Student: How does an antibody grip a patch where arginines and glutamates, which are costly to strip of water, lie among greasy side chains? That is the problem posed by this DUF211 domain-containing protein from the TACK group.

The target sequence is: MAQRSNNNAKVKYLVLDVLKPHRPSIVDLTRELVIRLPGVTKISTSIVEIDQDTESIKMEIYGNDVKVEEIKRILREYGASLHSIDAVTIEEEWS

The starting antibody Fv is: VH: QVQLKQSGAELMKPGASVKISCKATGYTFASDVFEWVKQRPGHGLEWIGEIALAKGVGNYNEKFKGKATLTADTSSNTAYMQLSSLTSEDSAVYYCARRSVPDDENEPGYYFGFWGQGTSVTVSS VL: DIQLTQSPASLSASVGETVTITCRASGNVEFYLAWYQQKQGKSPQLLVYNAKTLFDGVPSRFSGSGSGTQYSLKINSLQPEDFGNYYCQHLDQPPWTFGGGTKLELK

Predicted starting complex, target first:
């Protein structure tokens, strides 16, 4: 039986530039993301810049079949936004 | 429109266990979290715990650890709560609820936006 | 754990009056506070989140305010459908505790 080729390409790693309000903290936001995101096993977050109303943060997301659209949705729930995807690793999985 | 439908009322004997279901219909995100709340007459609302749908990982109010067990079935968009070793103190209405961001550009935030109809559990004396 | 103290526990008022319900937190909840209405025999319904943001479809006679540890829900020009129970809830960090409730009754 033929396999769909688009189902085999899996996002394994992302580096995201995220803009967030000062609350929630990077600890609280990171905890919520790692718990709620399908396929995500680890998130490493650091502050890049702090402005009067917002913080720019770098998020390194590790997993198998990570869904960028779910990341965007959860970030929006916390008033954060995805500014850019700075790095991505995709692997094809056959078996 | 998202709806949460809970299983029907339960009449239980002391010491038994009961399992309550909460099925989401309509639009559901893989990253959704289901919340569970207890309401006894005259006692207001108590948060029991929550479960992330995608990972089946529960987070519990310490008061309900050992009493409540939360599980989820991603394929059916159904969350479950099992109550063990039932006593009269467990007689209550139990609600499931969801944390959701409205789809109409509401401000971001935490809240319990959608609630099930409630499940009455009565433990005989 | 953060405890929420609502006052008053009960309140009698007439249609057309303005009432205020308060919620005091035992620690700073940083605007992560929601208000719910529950009518007899019904599920709770969200009114306000983030302390002062009205949920979609909630009448503008409802308003939330406050910061830190002190929050209020105000109902201007009370309508017959507004009688019931009101609960505050914090959502700063688990456990997501509720206030003890306020019963709003028709005088």

Tutor: We can follow substitutions made on the running best, numbering residues sequentially along each chain rather than by an antibody scheme. Every structure and outcome here comes from computation, not measurement.

Student: The first step is heavy-chain R99N. This CDR-H3 arginine forms a salt bridge with the target's E32 but lies near its R36.

Tutor: Predicted binding is essentially unchanged, so the starting design stays. The asparagine only grazes the target's E77, and some nearby contacts loosen. Losing an attraction and a repulsion together may roughly cancel.

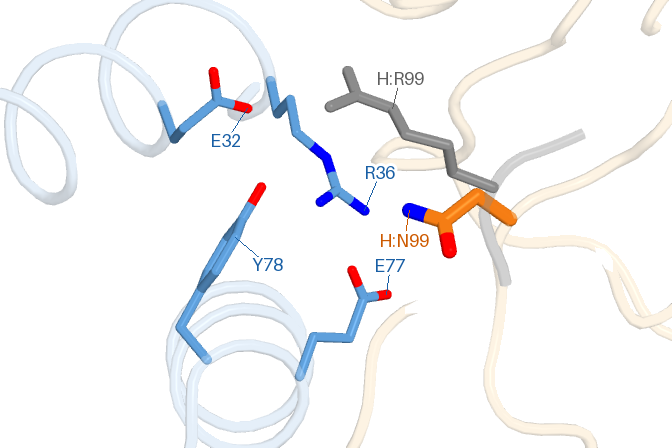
Heavy-chain R99N near target E32, R36, E77 and Y78, with the old side chain gray, the new one orange and target residues blue. Only one of the repeated predictions is pictured each time, with dashes for its possible hydrogen bonds; only those that persist from model to model count as bonds in the text.

Student: What about light-chain E30L? The glutamate, in CDR-L1, rests against the target's R23 and pairs with its charge.

Tutor: No real change in affinity is expected, and the glutamate stays. Leucine still lies against R23, so that salt bridge seems dispensable, perhaps because light-chain D92 supplies another.

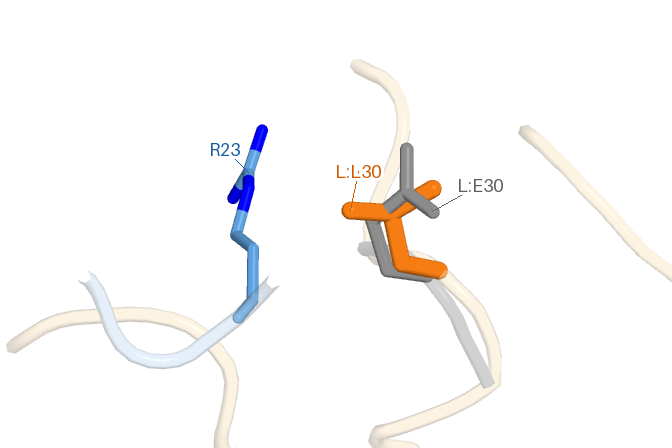
Light-chain E30L beside target R23, with the old binder overlaid on the new pose.

Student: Next, heavy-chain K55I comes with light-chain E30R. The CDR-H2 lysine hydrogen-bonds to the target backbone at V34, L37 and V40, and the glutamate pairs with the target's R23.

Tutor: The pair is predicted to weaken binding sharply, leaving no reliable placement. Isoleucine cannot donate those hydrogen bonds, and arginine would face a like charge. Either could be responsible.

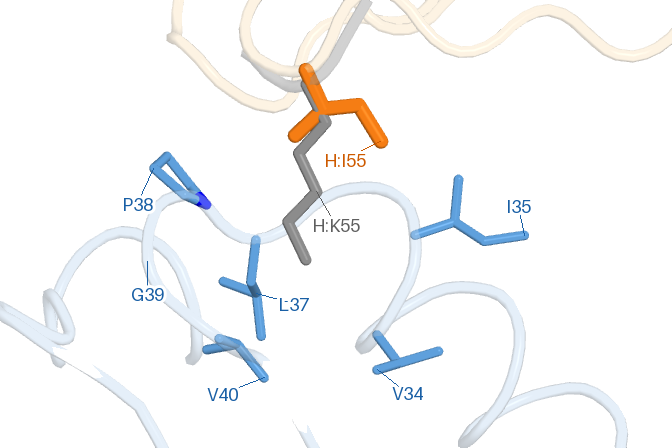
Heavy-chain K55I beside target V34, I35 and L37 to V40, with the variant overlaid on the earlier pose.

Student: And heavy-chain V33D with light-chain E30N? The CDR-H1 valine leans on the target's R36, and the glutamate again starts out paired with its R23.

Tutor: This variant underperforms badly in silico and has no dependable pose. Aspartate might seem a natural partner for R36, but burying it could cost more than pairing repays. The asparagine's share is unknown.

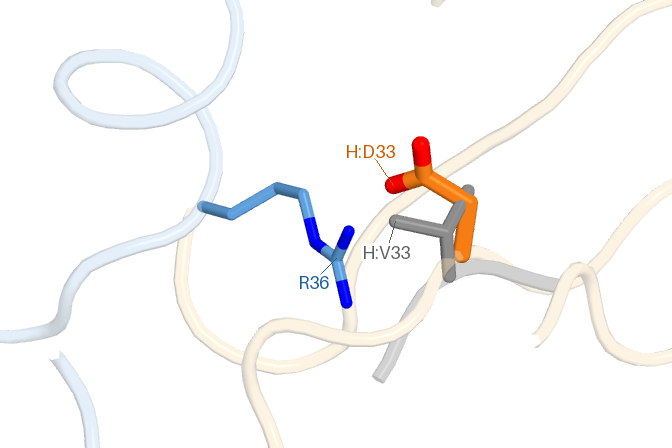
Heavy-chain V33D beside target R36, with the variant overlaid on the earlier pose.

Student: Heavy-chain G109D comes alone. That CDR-H3 glycine makes a backbone-to-backbone hydrogen bond with the target's E77.

Tutor: It is expected to reduce affinity greatly, and the complex becomes uncertain. The first step lost that bond harmlessly, so I suspect the loop needs glycine's flexibility or small size. An acid near E77 could add repulsion.

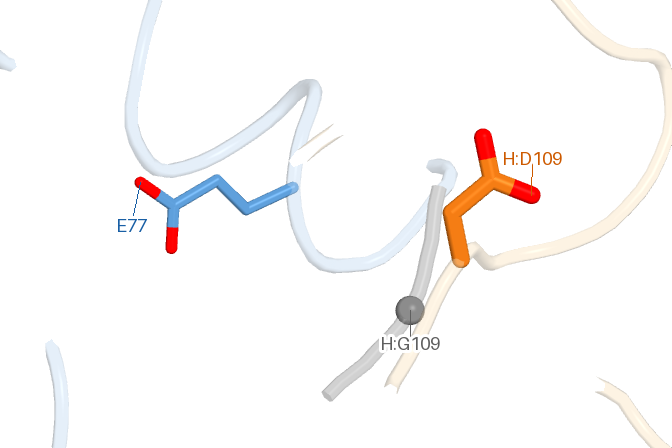
Heavy-chain G109D near target E77.

Student: What of heavy-chain F29L with N106T? The CDR-H1 phenylalanine lies against the target's R73, while the CDR-H3 asparagine just brushes its R76.

Tutor: They perform on a par with the running best in silico and are not kept. Leucine touches the target's E70 and R73, and threonine gains a backbone hydrogen bond to R76. The bond from heavy-chain G109 and the contact from light-chain Y32 disappear, so gains may offset losses.

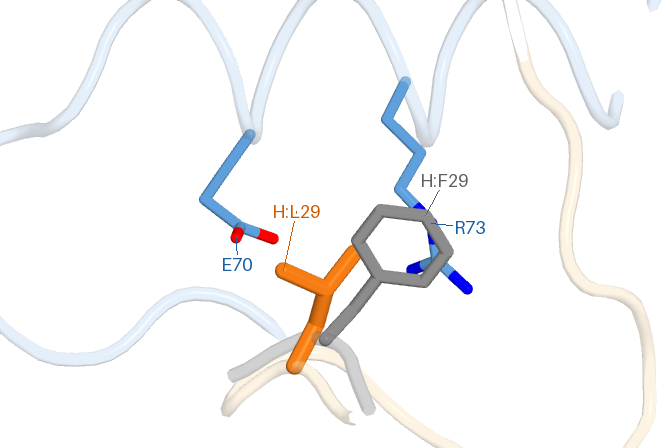
Heavy-chain F29L beside target E70 and R73.

Student: Then there is heavy-chain K55R with P108T. The lysine bonds to the target's backbone, and the CDR-H3 proline sits against its R76 and G79.

Tutor: Binding is predicted to weaken severely, with no convincing pose. Arginine keeps the charge, but its broad, flat tip may not fit where lysine's compact one does. Removing proline could also slacken the loop.

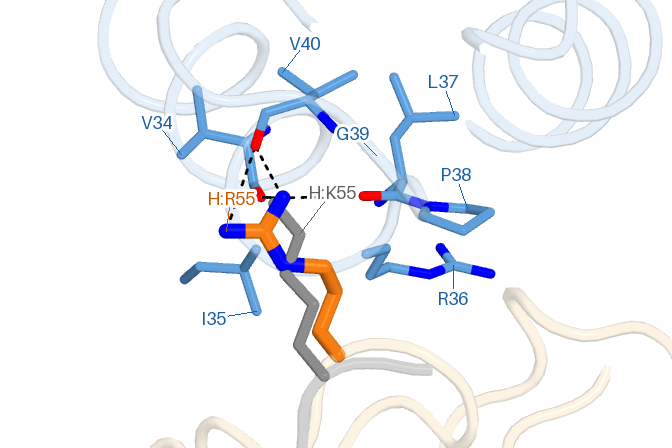
Heavy-chain K55R beside target residues V34 through V40.

Student: How about heavy-chain F29Y with A54I? The phenylalanine contacts the target's R73, and the CDR-H2 alanine its P38.

Tutor: A steep reduction in affinity is expected, and no pose can be trusted. A branched isoleucine may crowd P38, though the tyrosine's added hydroxyl cannot be ruled out.

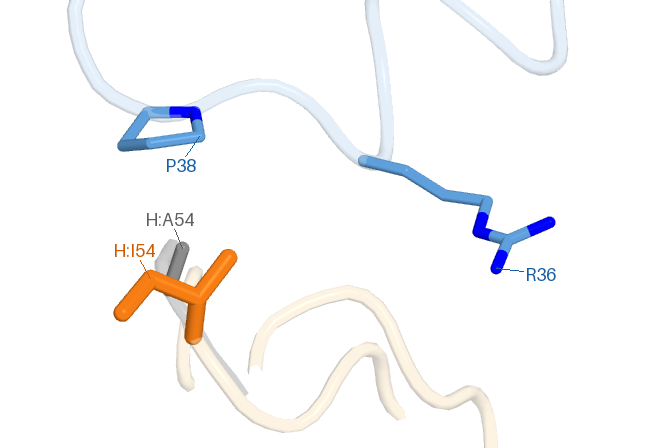
Heavy-chain A54I near target R36 and P38.

Student: Next is heavy-chain Y110M, at a CDR-H3 tyrosine that rests on the target's Y78.

Tutor: It outperforms the starting design in silico by a wide margin and becomes the running best. Methionine lies against the target's E77 instead. Heavy-chain R99 gains a salt bridge to E77 and heavy-chain K55 meets the target's I35, although heavy-chain G109 loses its bond to E77 and light-chain Y32 leaves the target's R23. A slimmer, flexible side chain probably lets the loop settle more snugly.

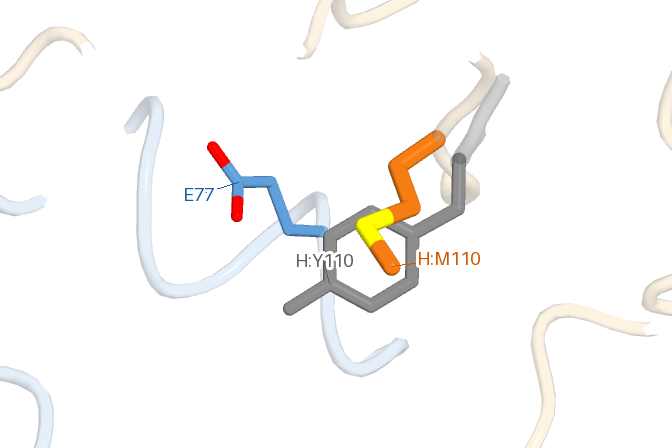
Heavy-chain Y110M beside target E77, with the old binder overlaid on the new pose.

Student: On that background, what do heavy-chain A54E and G109Y do? The alanine now touches the target's R36 and P38, and the glycine bonds to the backbone of its R76.

Tutor: Together they are predicted to weaken binding drastically, and the placement becomes unreliable. Both put bulk where there was almost none. That fits the earlier results at these positions, without showing which matters more.

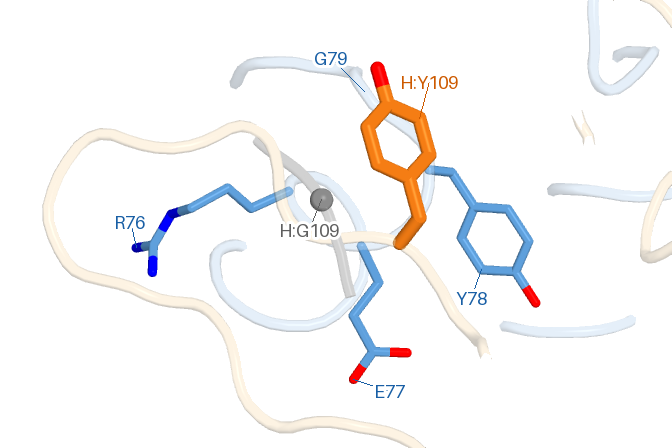
Heavy-chain G109Y near target R76, E77, Y78 and G79.

Student: Consider heavy-chain R99K with P102D. The arginine now bridges the target's E32 and E77 and hydrogen-bonds to its Y78. The CDR-H3 proline has a backbone hydrogen bond with the target's R76.

Tutor: The pair underperforms in silico and is dropped. Aspartate forms a salt bridge with R76 and touches the target's R73, but lysine hardly reaches the arginine's partners. Arginine's wide tip may matter more now that it links several groups, though the lost proline could also contribute.

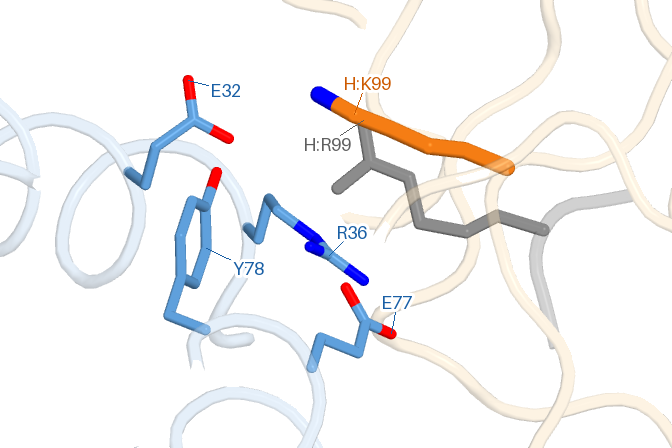
Heavy-chain R99K among target E32, R36, E77 and Y78.

Student: And heavy-chain V57M, where a CDR-H2 valine meets the target's I35?

Tutor: That is expected to reduce affinity, so valine remains. Methionine touches the same residue, and the contacts offer no clear explanation. Its extra flexibility may be a cost with nothing gained.

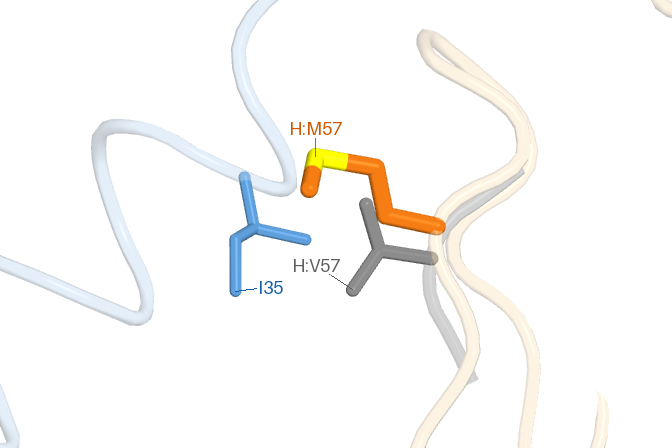
Heavy-chain V57M against target I35.

Student: Now heavy-chain A30V comes with light-chain Y32H. The CDR-H1 alanine touches the target's P38, while the CDR-L1 tyrosine has no stable contact at this point.

Tutor: This combination is predicted to strengthen binding and takes over as the running best. Valine reaches the target's E70 as well as P38, while histidine finds no lasting partner. Heavy-chain M110 gains a backbone bond with the target's E77, and heavy-chain S31 no longer leans on its R36. Better filling by valine is plausible, but neither substitution appears alone.

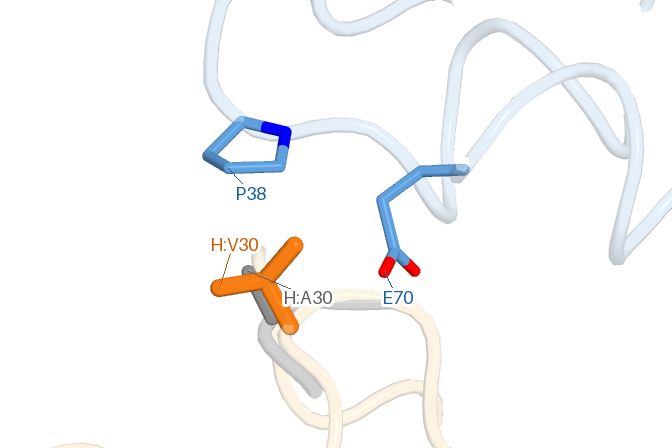
Heavy-chain A30V beside target P38 and E70.

Student: What about light-chain H32W with D92Y? The histidine has no partner, and the CDR-L3 aspartate forms a salt bridge with the target's R23.

Tutor: They are expected to enhance affinity, and both carry forward. Tryptophan spreads across the target's R23, E77, Y78 and G79. Tyrosine lies against R23 and makes a backbone hydrogen bond with it, while CDR-H3 trades some contacts for others. Aromatic faces suit arginine's flat tip and may outweigh the lost salt bridge, though the credit cannot be divided.

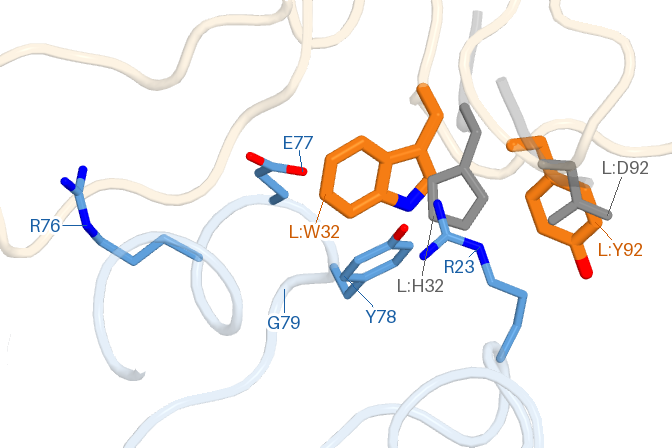
Light-chain H32W and D92Y with target R23, R76, E77, Y78 and G79.

Student: Then heavy-chain F29W? The phenylalanine currently covers the target's E70 and R73.

Tutor: Predicted affinity stays about level, so phenylalanine is retained. Tryptophan extends to the target's E69, but more contact at this apparently tolerant spot brings no clear benefit.

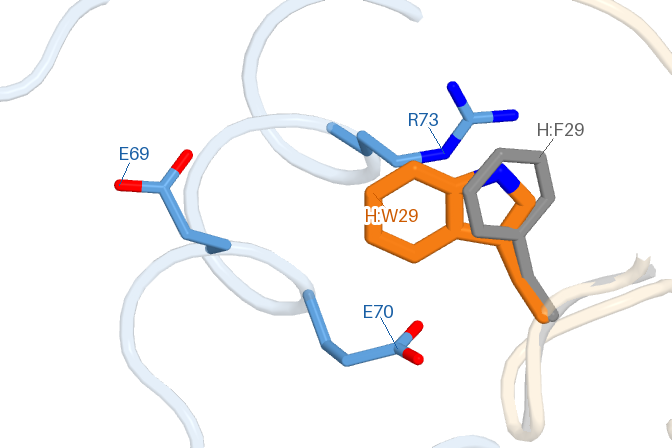
Heavy-chain F29W beside target E69, E70 and R73.

Student: And heavy-chain M110Y, which puts tyrosine back where methionine lies on the target's E77?

Tutor: It underperforms heavily in silico, so methionine stays. Tyrosine returns to the target's Y78, while heavy-chain R99 stops resting on E77 and heavy-chain A54 leaves the target's R36. Methionine is thus favored in both backgrounds, probably because the ring shifts how its neighbors sit.

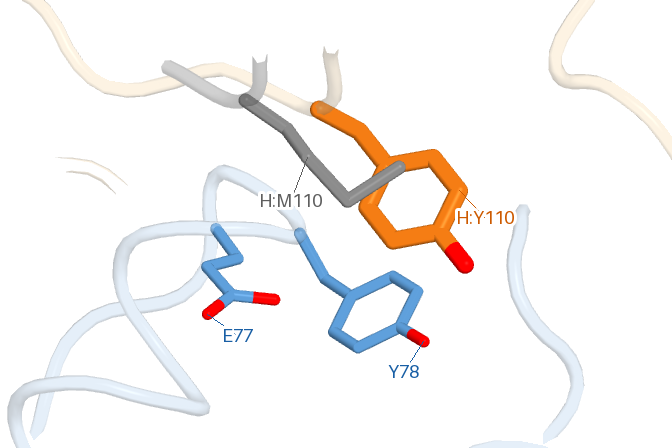
Heavy-chain M110Y near target E77 and Y78.

Student: Which design comes out best overall?

Tutor: The one with heavy-chain A30V and Y110M and light-chain Y32W and D92Y. Its modelled interface is confident, and it is predicted to bind far more strongly than the starting design.

Its sequence is: VH: QVQLKQSGAELMKPGASVKISCKATGYTFVSDVFEWVKQRPGHGLEWIGEIALAKGVGNYNEKFKGKATLTADTSSNTAYMQLSSLTSEDSAVYYCARRSVPDDENEPGMYFGFWGQGTSVTVSS VL: DIQLTQSPASLSASVGETVTITCRASGNVEFWLAWYQQKQGKSPQLLVYNAKTLFDGVPSRFSGSGSGTQYSLKINSLQPEDFGNYYCQHLYQPPWTFGGGTKLELK

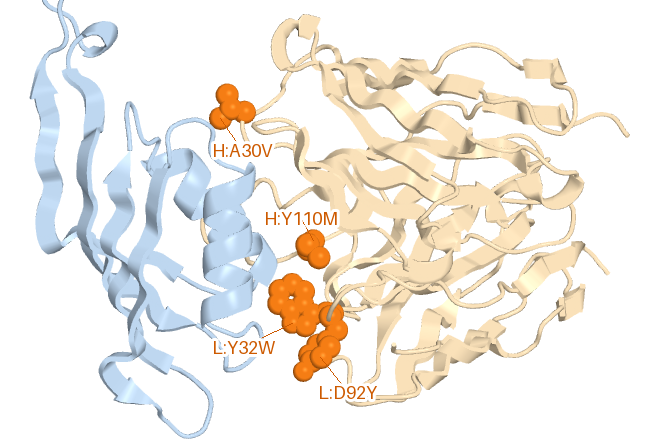
The final complex, with the target pale blue, the binder pale orange and side chains that differ from the start as orange spheres.

Student: So what does this target want from a binder?

Tutor: Most clearly, the predictions favor methionine over tyrosine at heavy-chain 110, against the target's E77, with glycine beside it at 109 and a loop backbone that bonds to the target's R76. They also favor heavy-chain R99 spanning the target's E32 and E77, and heavy-chain K55 bonding to its backbone, though the case for both rests on paired substitutions.

Around the target's I35, R36 and P38, they favor compact nonpolar residues: heavy-chain V30, V33, A54 and V57. At the target's R23, they favor light-chain W32 and Y92 together over the salt bridge from position 92. Heavy-chain 29 accepts several large hydrophobic side chains.

They argue against enlarging heavy-chain 109 or 57, and probably 54, and against adding an acid merely because an arginine is near. Here, modelled binding seems to depend more on fit than on extra charge pairs.